# Reshaping a minibinder's interface with a VRR-NUC domain protein

The target was a VRR-NUC domain-containing protein from Thiolapillus sp., or possibly one domain of it: MKGSDVEKEVCAYAERVGFMSIKFKDLSRAGGPDRLFISNTGNVAFVEFKSASEPVSDRQDDYIMDLKRHYVTVNVVRDVDAGINLISLMATEDVLRGWD

The starting design was a 94-residue minibinder: HIEITYNPDKTDKEQLRHLKGFARDVLGDAQQAKEKGDSKLTEKLEAILKDVIEIVEEMQELMDEAPDEPLPESTVKNFFKKAGKLWKKLIKLL

A model of the two together, with the target as the first chain:
């Protein structure tokens, strides 16, 4: 399954649960993740979509590391189930945040 | 992970806070499983989490219906009996 096919299915699910799904491009720096998702309570997760075998490039690794150093959630997603798990957990976290 | 058991010395608010804490613990476990790439464990933990959330929301709803009255002891014990079973299921998965 191609990374773009994984992206399409995960984005469809994210939109069904009400998340913003934004194509991301950093005009100043190469290697940024493909998308970010914004949950119903403002949680942000960047996602790099890859096929099962496609490597993360050095520039992508560097970008991901910088995001992680700033405590930003970043995921490399290689199949639809992993992407659905991410979105579903973010939606569940929205529920728990509503208890506060 | 502290075992989920009924404590007669706690108020309904304290008991509910304990159940909410349990839900947050399961969410953390599910997030950790996802980070490790274990999709099957993540799905199982999400199922437990859903059931814990249902308990929390039901108890909260009952408390909201009669906010000046404590819930019947048997009602709270039943919530904790259900949550305790879910806790045991959780521990077996971890």
């Amino acid at each position: 399954m191609k990374g773009s096919d994984v992206e399409k299915e995960v984005c469809a699910y994210a939109e069904r649960v009400g998340f913003m799904s934004i194509k991301f491009k950093d005009l100043s720096r190469a290697g940024g993740p493909d998308r970010l998702f914004i949950s119903n309570t403002g949680n942000v997760a960047f996602v790099e979509f890859k096929s099962a075998s496609e490597p993360v490039s050095d520039r992508q690794d560097d970008y991901i590391m910088d995001l992680k150093r700033h405590y930003v959630t970043v995921n490399v997603v290689r199949d639809v189930d992993a992407g659905i798990n991410l979105i579903s957990l973010m939606a569940t976290e929205d529920v728990l945040r509503g208890w506060d | 992970h502290i075992e989920i058991t009924y404590n007669p010395d706690k108020t309904d608010k304290e008991q509910l806070r304990h159940l909410k804490g349990f839900a947050r613990d399961v969410l953390g476990d599910a997030q950790q499983a996802k980070e490790k790439g274990d999709s099957k464990l993540t799905e199982k933990l999400e199922a437990i989490l859903k059931d814990v959330i249902e308990i929390v929301e039901e108890m909260q709803e009952l408390m909201d219906e009669a906010p000046d009255e404590p819930l019947p002891e048997s009602t709270v014990k039943n919530f904790f009996k259900k949550a305790g079973k879910l806790w045991k299921k959780l521990i077996k998965l971890l």

The site was a mostly helical stretch of the target, met by two binder helices. Target Asp79, Ala82 and Asn85 lay at one end, Leu89, Thr92 and Glu93 in the middle, and Leu96, Trp99 and Asp100 at the other end. There, binder Lys20, Ala23, Ile53 and Val56 gathered around target Trp99, while binder Arg24 formed a salt bridge with target Asp100.

Every structure and binding effect described here was predicted by computation, not measured.

## Along the target helix

The first candidate combined Q31S, S39N and E46W, and predicted affinity increased. Binder Trp46 gave up the glutamate's hydrogen bond to target Ser88, but lay against Ser88 and Leu89 and bonded to Thr92. Where serine had only grazed the target, binder Asn39 hydrogen-bonded to Asp79, touched Ala82 and made a backbone hydrogen bond with Asn85. These gains probably outweighed the loss of binder Gln31's bond to target Glu93. All three substitutions were carried forward.

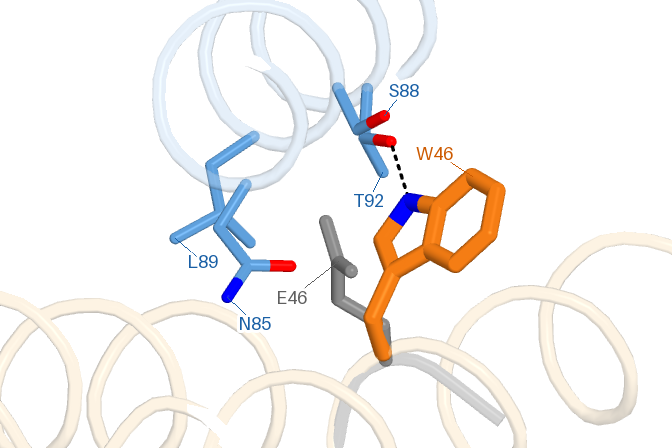
E46W beside target Asn85, Ser88, Leu89 and Thr92, with the old side chain in gray, the new one in orange and target residues in blue. Throughout, dashed lines are the polar contacts of just the one model drawn; only those that persist from model to model count as bonds in the text.

With I53V and E57A, predicted affinity decreased sharply. The binder could not be placed reliably, so only the old contacts offered a clue. Binder Ile53 had rested on target Leu96 and Trp99, while binder Glu57 was peripheral, and shortening both may have left this hydrophobic patch poorly covered.

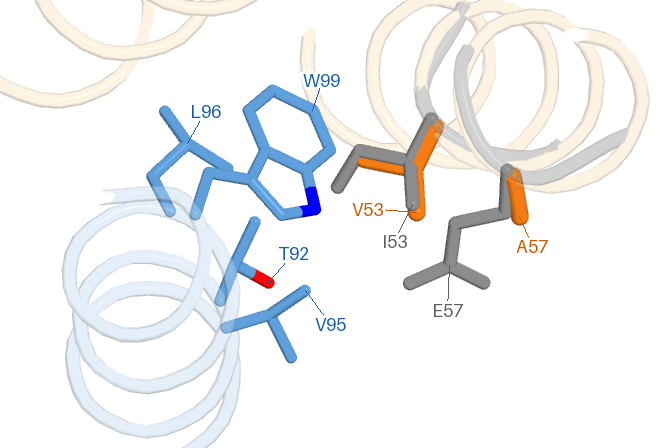
I53V and E57A, overlaid on the earlier design's pose, with target Thr92, Val95, Leu96 and Trp99.

The candidate carrying L27F and E57Q was predicted to bind much more weakly. Binder Phe27 added target Leu89 and Thr92 to the leucine's contacts with Glu93 and Leu96, and binder Gln57 stayed marginal. Farther away, binder Asn39 lost target Asp79 and Ala82. The bulky ring may have gained its local contacts by displacing the binder.

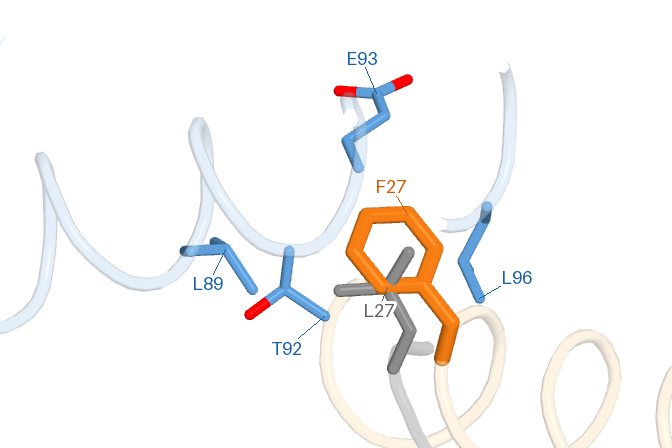
L27F among target Leu89, Thr92, Glu93 and Leu96.

Together, S31Q and K34F outperformed the best design so far in silico. Binder Gln31 restored the hydrogen bond to target Glu93. Binder Phe34 surrendered the lysine's bond to target Asn75 but covered Ala82 and Asn85 as well as Leu86 and Leu89. An aromatic ring plausibly suited this largely nonpolar patch, although either substitution could have supplied the gain. Both were kept.

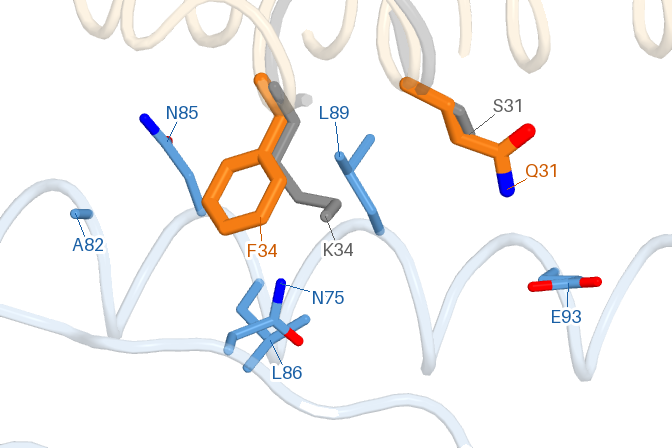
K34F and S31Q with target Asn75, Ala82, Asn85, Leu86, Leu89 and Glu93.

A23K, A30I and E43Q were expected to hurt greatly in combination, and no dependable complex emerged. Binder Ala23 had sat against target Trp99, binder Ala30 just within reach of target Leu89, and binder Glu43 near the like-charged target Asp81. Crowding at the two alanine positions may have overwhelmed any benefit from removing that repulsion.

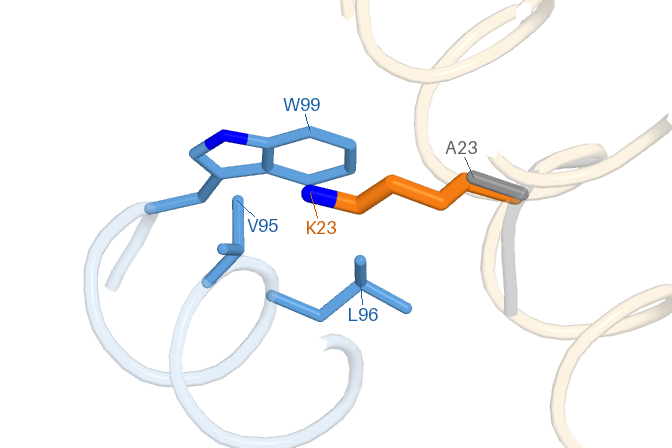
A23K, superimposed on the earlier design's pose, near target Val95, Leu96 and Trp99.

Pairing Q31K with E43D decreased predicted affinity. Binder Lys31 turned the hydrogen bond with target Glu93 into a salt bridge, and binder Asp43 bonded to target Asn85. Both looked attractive, but binder Asn39 lost its contacts with target Asp79, Asp81 and Ala82. Exposed polar pairs compete with water, so the new ones may have offered little compensation.

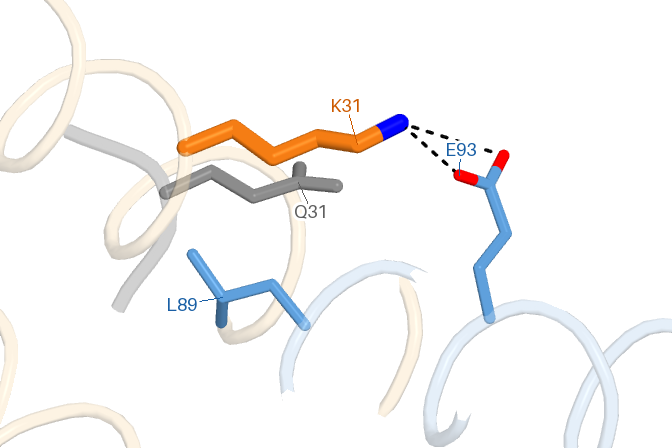
Q31K next to target Leu89 and Glu93.

## The patch from target Ala82 to Leu89

When F34P accompanied E43D, the candidate underperformed severely in silico. Neither new residue held a stable contact with the target, so the ring's coverage of Ala82, Asn85, Leu86 and Leu89 was gone. Proline also lacks the backbone hydrogen that a helix uses, and it may have distorted the binder's first helix.

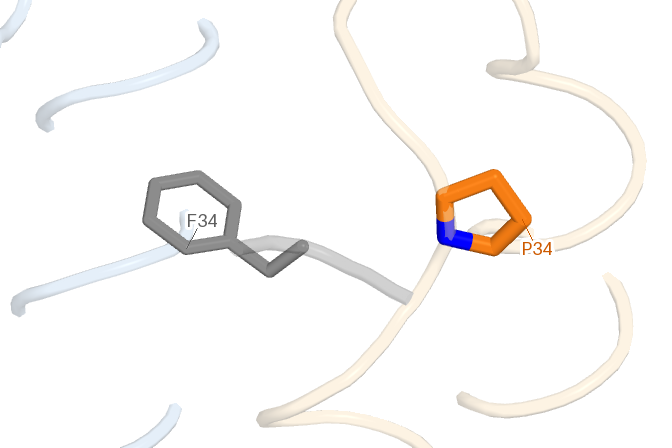
F34P, with the old binder overlaid on the new pose.

Much weaker binding was predicted for F34A with L49F, and the binder's position became uncertain. Alanine probably could not fill the space left by binder Phe34. Binder Leu49 had only brushed target Thr92, but a light contact did not necessarily mean there was room for a ring.

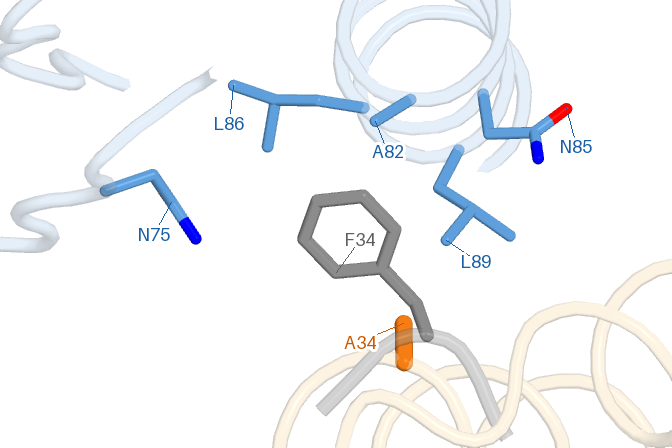
F34A with target Asn75, Ala82, Asn85, Leu86 and Leu89.

A candidate with A23I, F34V and W46F underperformed in silico. Binder Val34 kept the phenylalanine's partners except target Ala82. Binder Phe46 touched target Asn85, Ser88 and Leu89 but lacked the tryptophan's contact with Thr92, while binder Ile23 reached target Leu96 as well as Trp99. Thinner coverage at position 34 was one possible cause, though these mixed changes did not settle it.

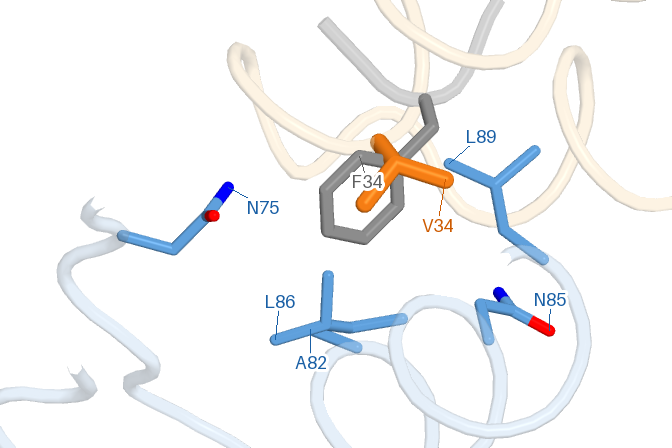
F34V beside target Asn75, Ala82, Asn85, Leu86 and Leu89.

A30Y and V56I brought a large decrease in predicted affinity. Binder Ile56 met target Trp99 as valine had. Binder Tyr30, far longer than alanine, bonded to the backbone of target Asn85 and leaned on Leu89, while binder Phe34 lost target Ala82 and Leu89. One helical turn apart, the two rings probably competed for the same surface.

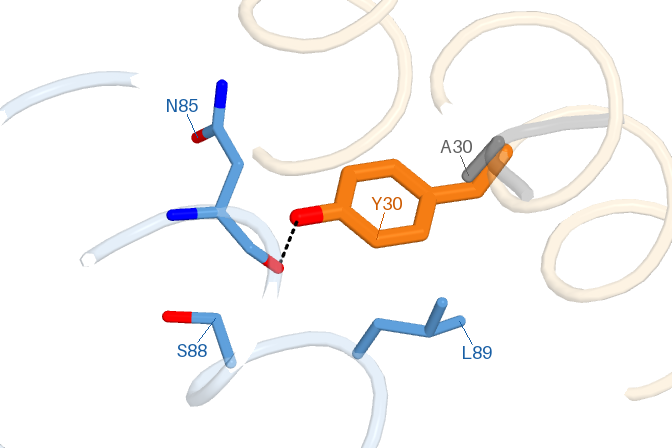
A30Y near target Asn85, Ser88 and Leu89.

## The middle of the site, around target Thr92 and Glu93

The combination of K20V, T42Q and W46K was predicted to bind far more weakly. It gave no trustworthy bound arrangement. Previously, binder Lys20 had touched target Trp99, binder Thr42 had met target Asn85 and Leu89, and binder Trp46 had covered target Ser88 and Thr92. Partly burying a charge at position 46 may have been costly, but the other substitutions could also have contributed.

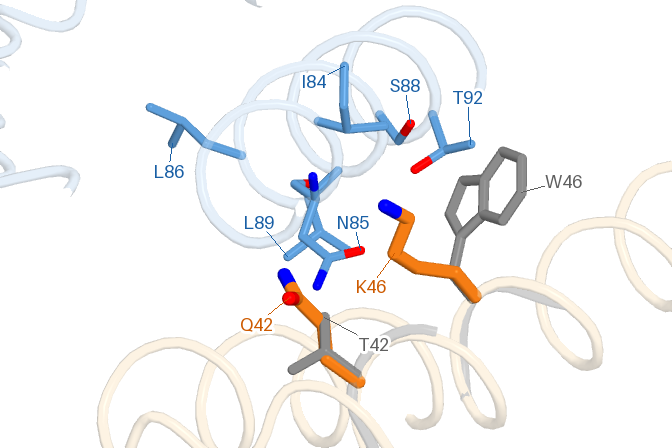
W46K and T42Q, placed on the earlier design's pose, with target Ile84, Asn85, Leu86, Ser88, Leu89 and Thr92.

E43A with L49K was expected to hurt substantially. Binder Ala43 removed the like charge near target Asp81, and binder Lys49 hydrogen-bonded to target Thr92, which leucine had hardly reached. However, binder Asn39 came away from target Asp79, Asp81 and Ala82. The new bond may not have repaid the cost of stripping water from a lysine.

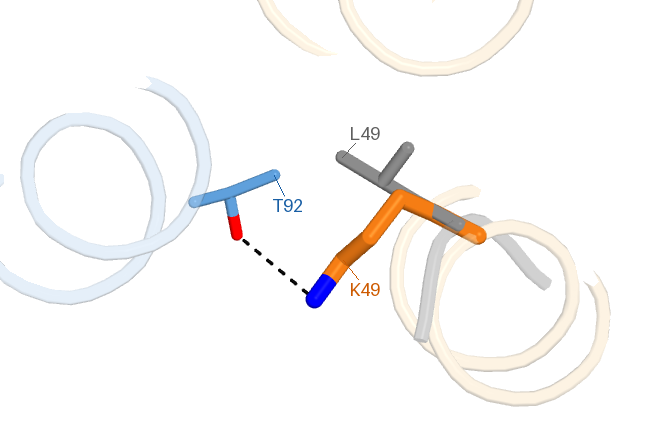
L49K beside target Thr92.

Predicted affinity fell steeply with L49Y and V56M, and the binder found no convincing placement. Both side chains were larger than those they replaced, which had faced target Thr92 and Trp99 respectively. Phenylalanine, lysine and tyrosine at binder position 49 had each accompanied a large predicted loss, suggesting a preference for a compact nonpolar residue, though none was tried alone.

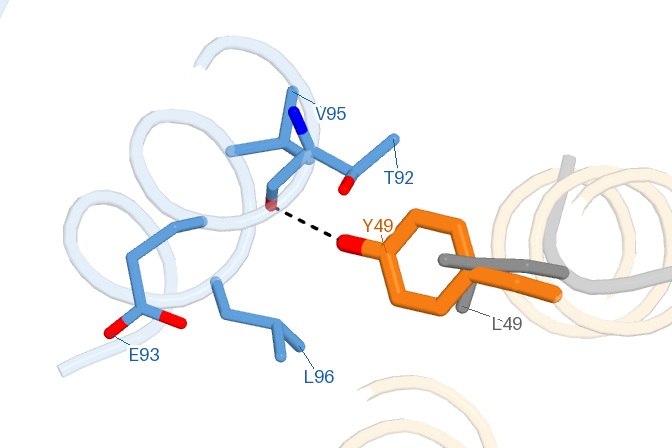
L49Y with target Thr92, Glu93, Val95 and Leu96.

Q31R and E43S left predicted affinity essentially unchanged. Binder Arg31 replaced the hydrogen bond to target Glu93 with a salt bridge, and binder Ser43 bonded to target Asn85, while binder Thr42 lost target Leu89. As with lysine at position 31, adding a charge pair brought no evident net benefit. The substitutions were not kept.

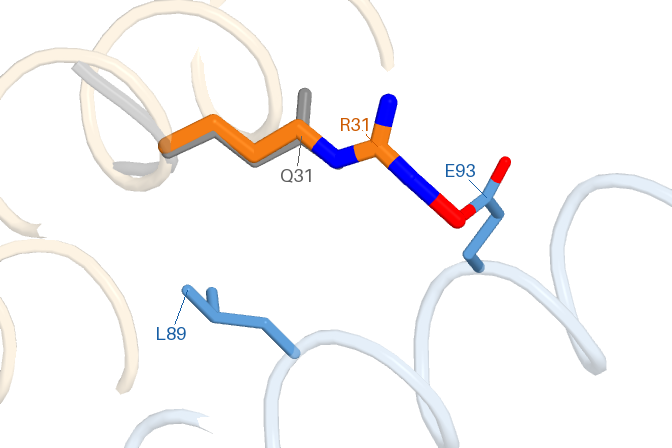
Q31R alongside target Leu89 and Glu93.

The L27V and A30Y candidate underperformed by a wide margin in silico. The shorter binder Val27 retained target Leu96 but lost Glu93. Binder Tyr30 again bonded to the backbone of target Asn85 and covered Leu89, which binder Phe34 and Thr42 no longer touched. This repetition strengthened the inference that tyrosine displaced its neighbors.

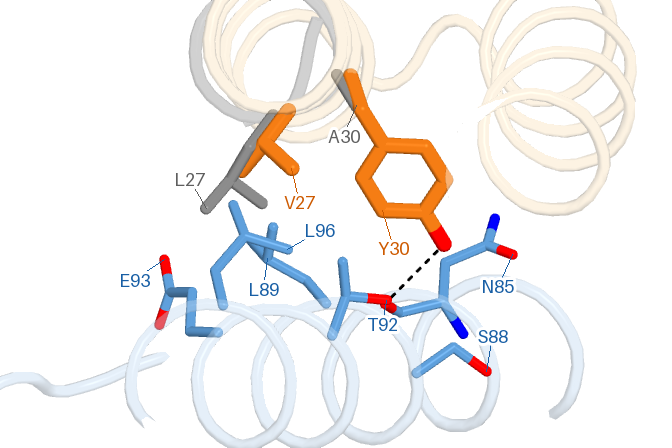
L27V and A30Y with target Asn85, Ser88, Leu89, Thr92, Glu93 and Leu96.

## The rims and the center

Combining K20V with N39I greatly decreased predicted affinity. Binder Val20 still touched target Trp99, although binder Ala23 no longer did. Binder Ile39 merely skimmed target Ala82 and Asn85, without the asparagine's hydrogen bonds to Asp79 and Asn85. A branched hydrophobic residue probably suited this polar rim poorly, but both ends of the interface had changed.

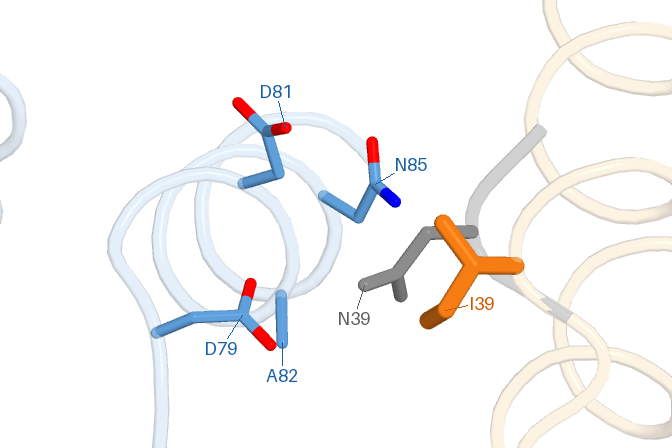
N39I near target Asp79, Asp81, Ala82 and Asn85.

With L27H and W46L, the binder was predicted to bind more tightly. Binder His27 kept target Glu93 and Leu96, added Leu89 and Thr92, and hydrogen-bonded to the backbone of Leu89. Phenylalanine had reached the same residues, so histidine's smaller, polar ring may have been the difference. Binder Leu46 lay against target Asn85, Ser88 and Leu89, as phenylalanine had in an underperforming candidate, so those contacts alone did not explain the gain. Binder Asn39 lost its bond to target Asp79, which was apparently dispensable here. Both substitutions were carried forward.

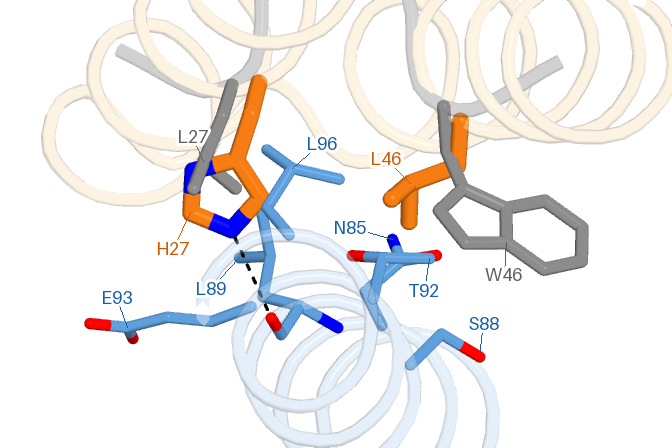
L27H and W46L with target Asn85, Ser88, Leu89, Thr92, Glu93 and Leu96.

Q32K, K50I and L62A performed about as well in silico as the best design so far. Binder positions 32 and 62 had no persistent target contact before or after, and position 50 exchanged a faint touch on target Tyr13 for one on Thr92. The interface was little altered, and the substitutions were not retained.

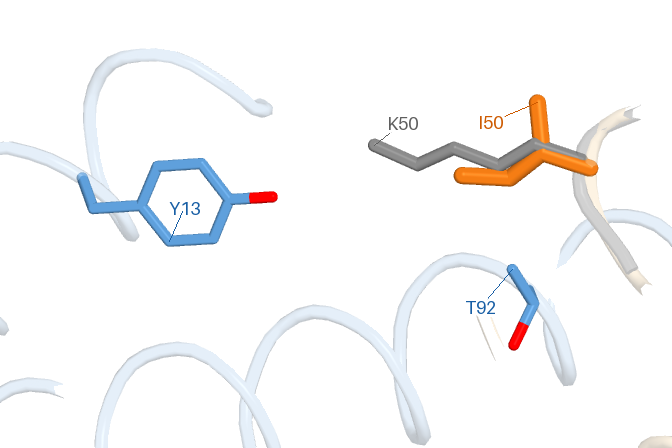
K50I with target Tyr13 and Thr92.

## The whole interface

The best design overall was the candidate that introduced L27H and W46L: HIEITYNPDKTDKEQLRHLKGFARDVHGDAQQAFEKGDNKLTEKLLAILKDVIEIVEEMQELMDEAPDEPLPESTVKNFFKKAGKLWKKLIKLL

It differed from the start by L27H, K34F, S39N and E46L, with position 31 back at glutamine. Its interface was modelled with confidence, and it was predicted to bind far more tightly than the starting design.

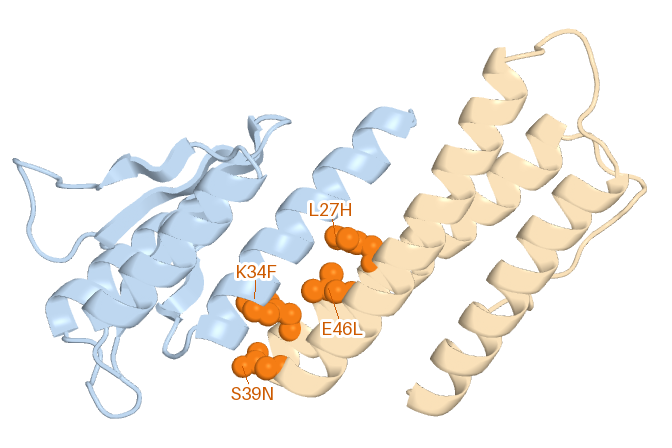
The final complex, with the target in pale blue, the binder in pale orange and side chains that differ from the start as orange spheres.

Because substitutions always came in groups, preferences at single positions remained inferences. The predictions favored surrounding target Leu89 with well-fitted binder side chains: phenylalanine at 34, leucine at 46 and, at 27, a histidine able to bond to the target backbone. They also favored a polar asparagine at binder position 39, beside target Ala82 and Asn85. Around target Leu96 and Trp99, the best design retained binder Lys20, a small Ala23 and nonpolar Ile53 and Val56, with binder Arg24 pairing with target Asp100.

On the binder, the predictions disfavored bulk at 30, small residues or proline at 34, phenylalanine or valine at 27, rings or lysine at 49, and lysine at 46. A salt bridge to target Glu93 offered no evident advantage over glutamine at 31. Overall, they favored side chains that covered the target helix without pushing binder Phe34 off its patch.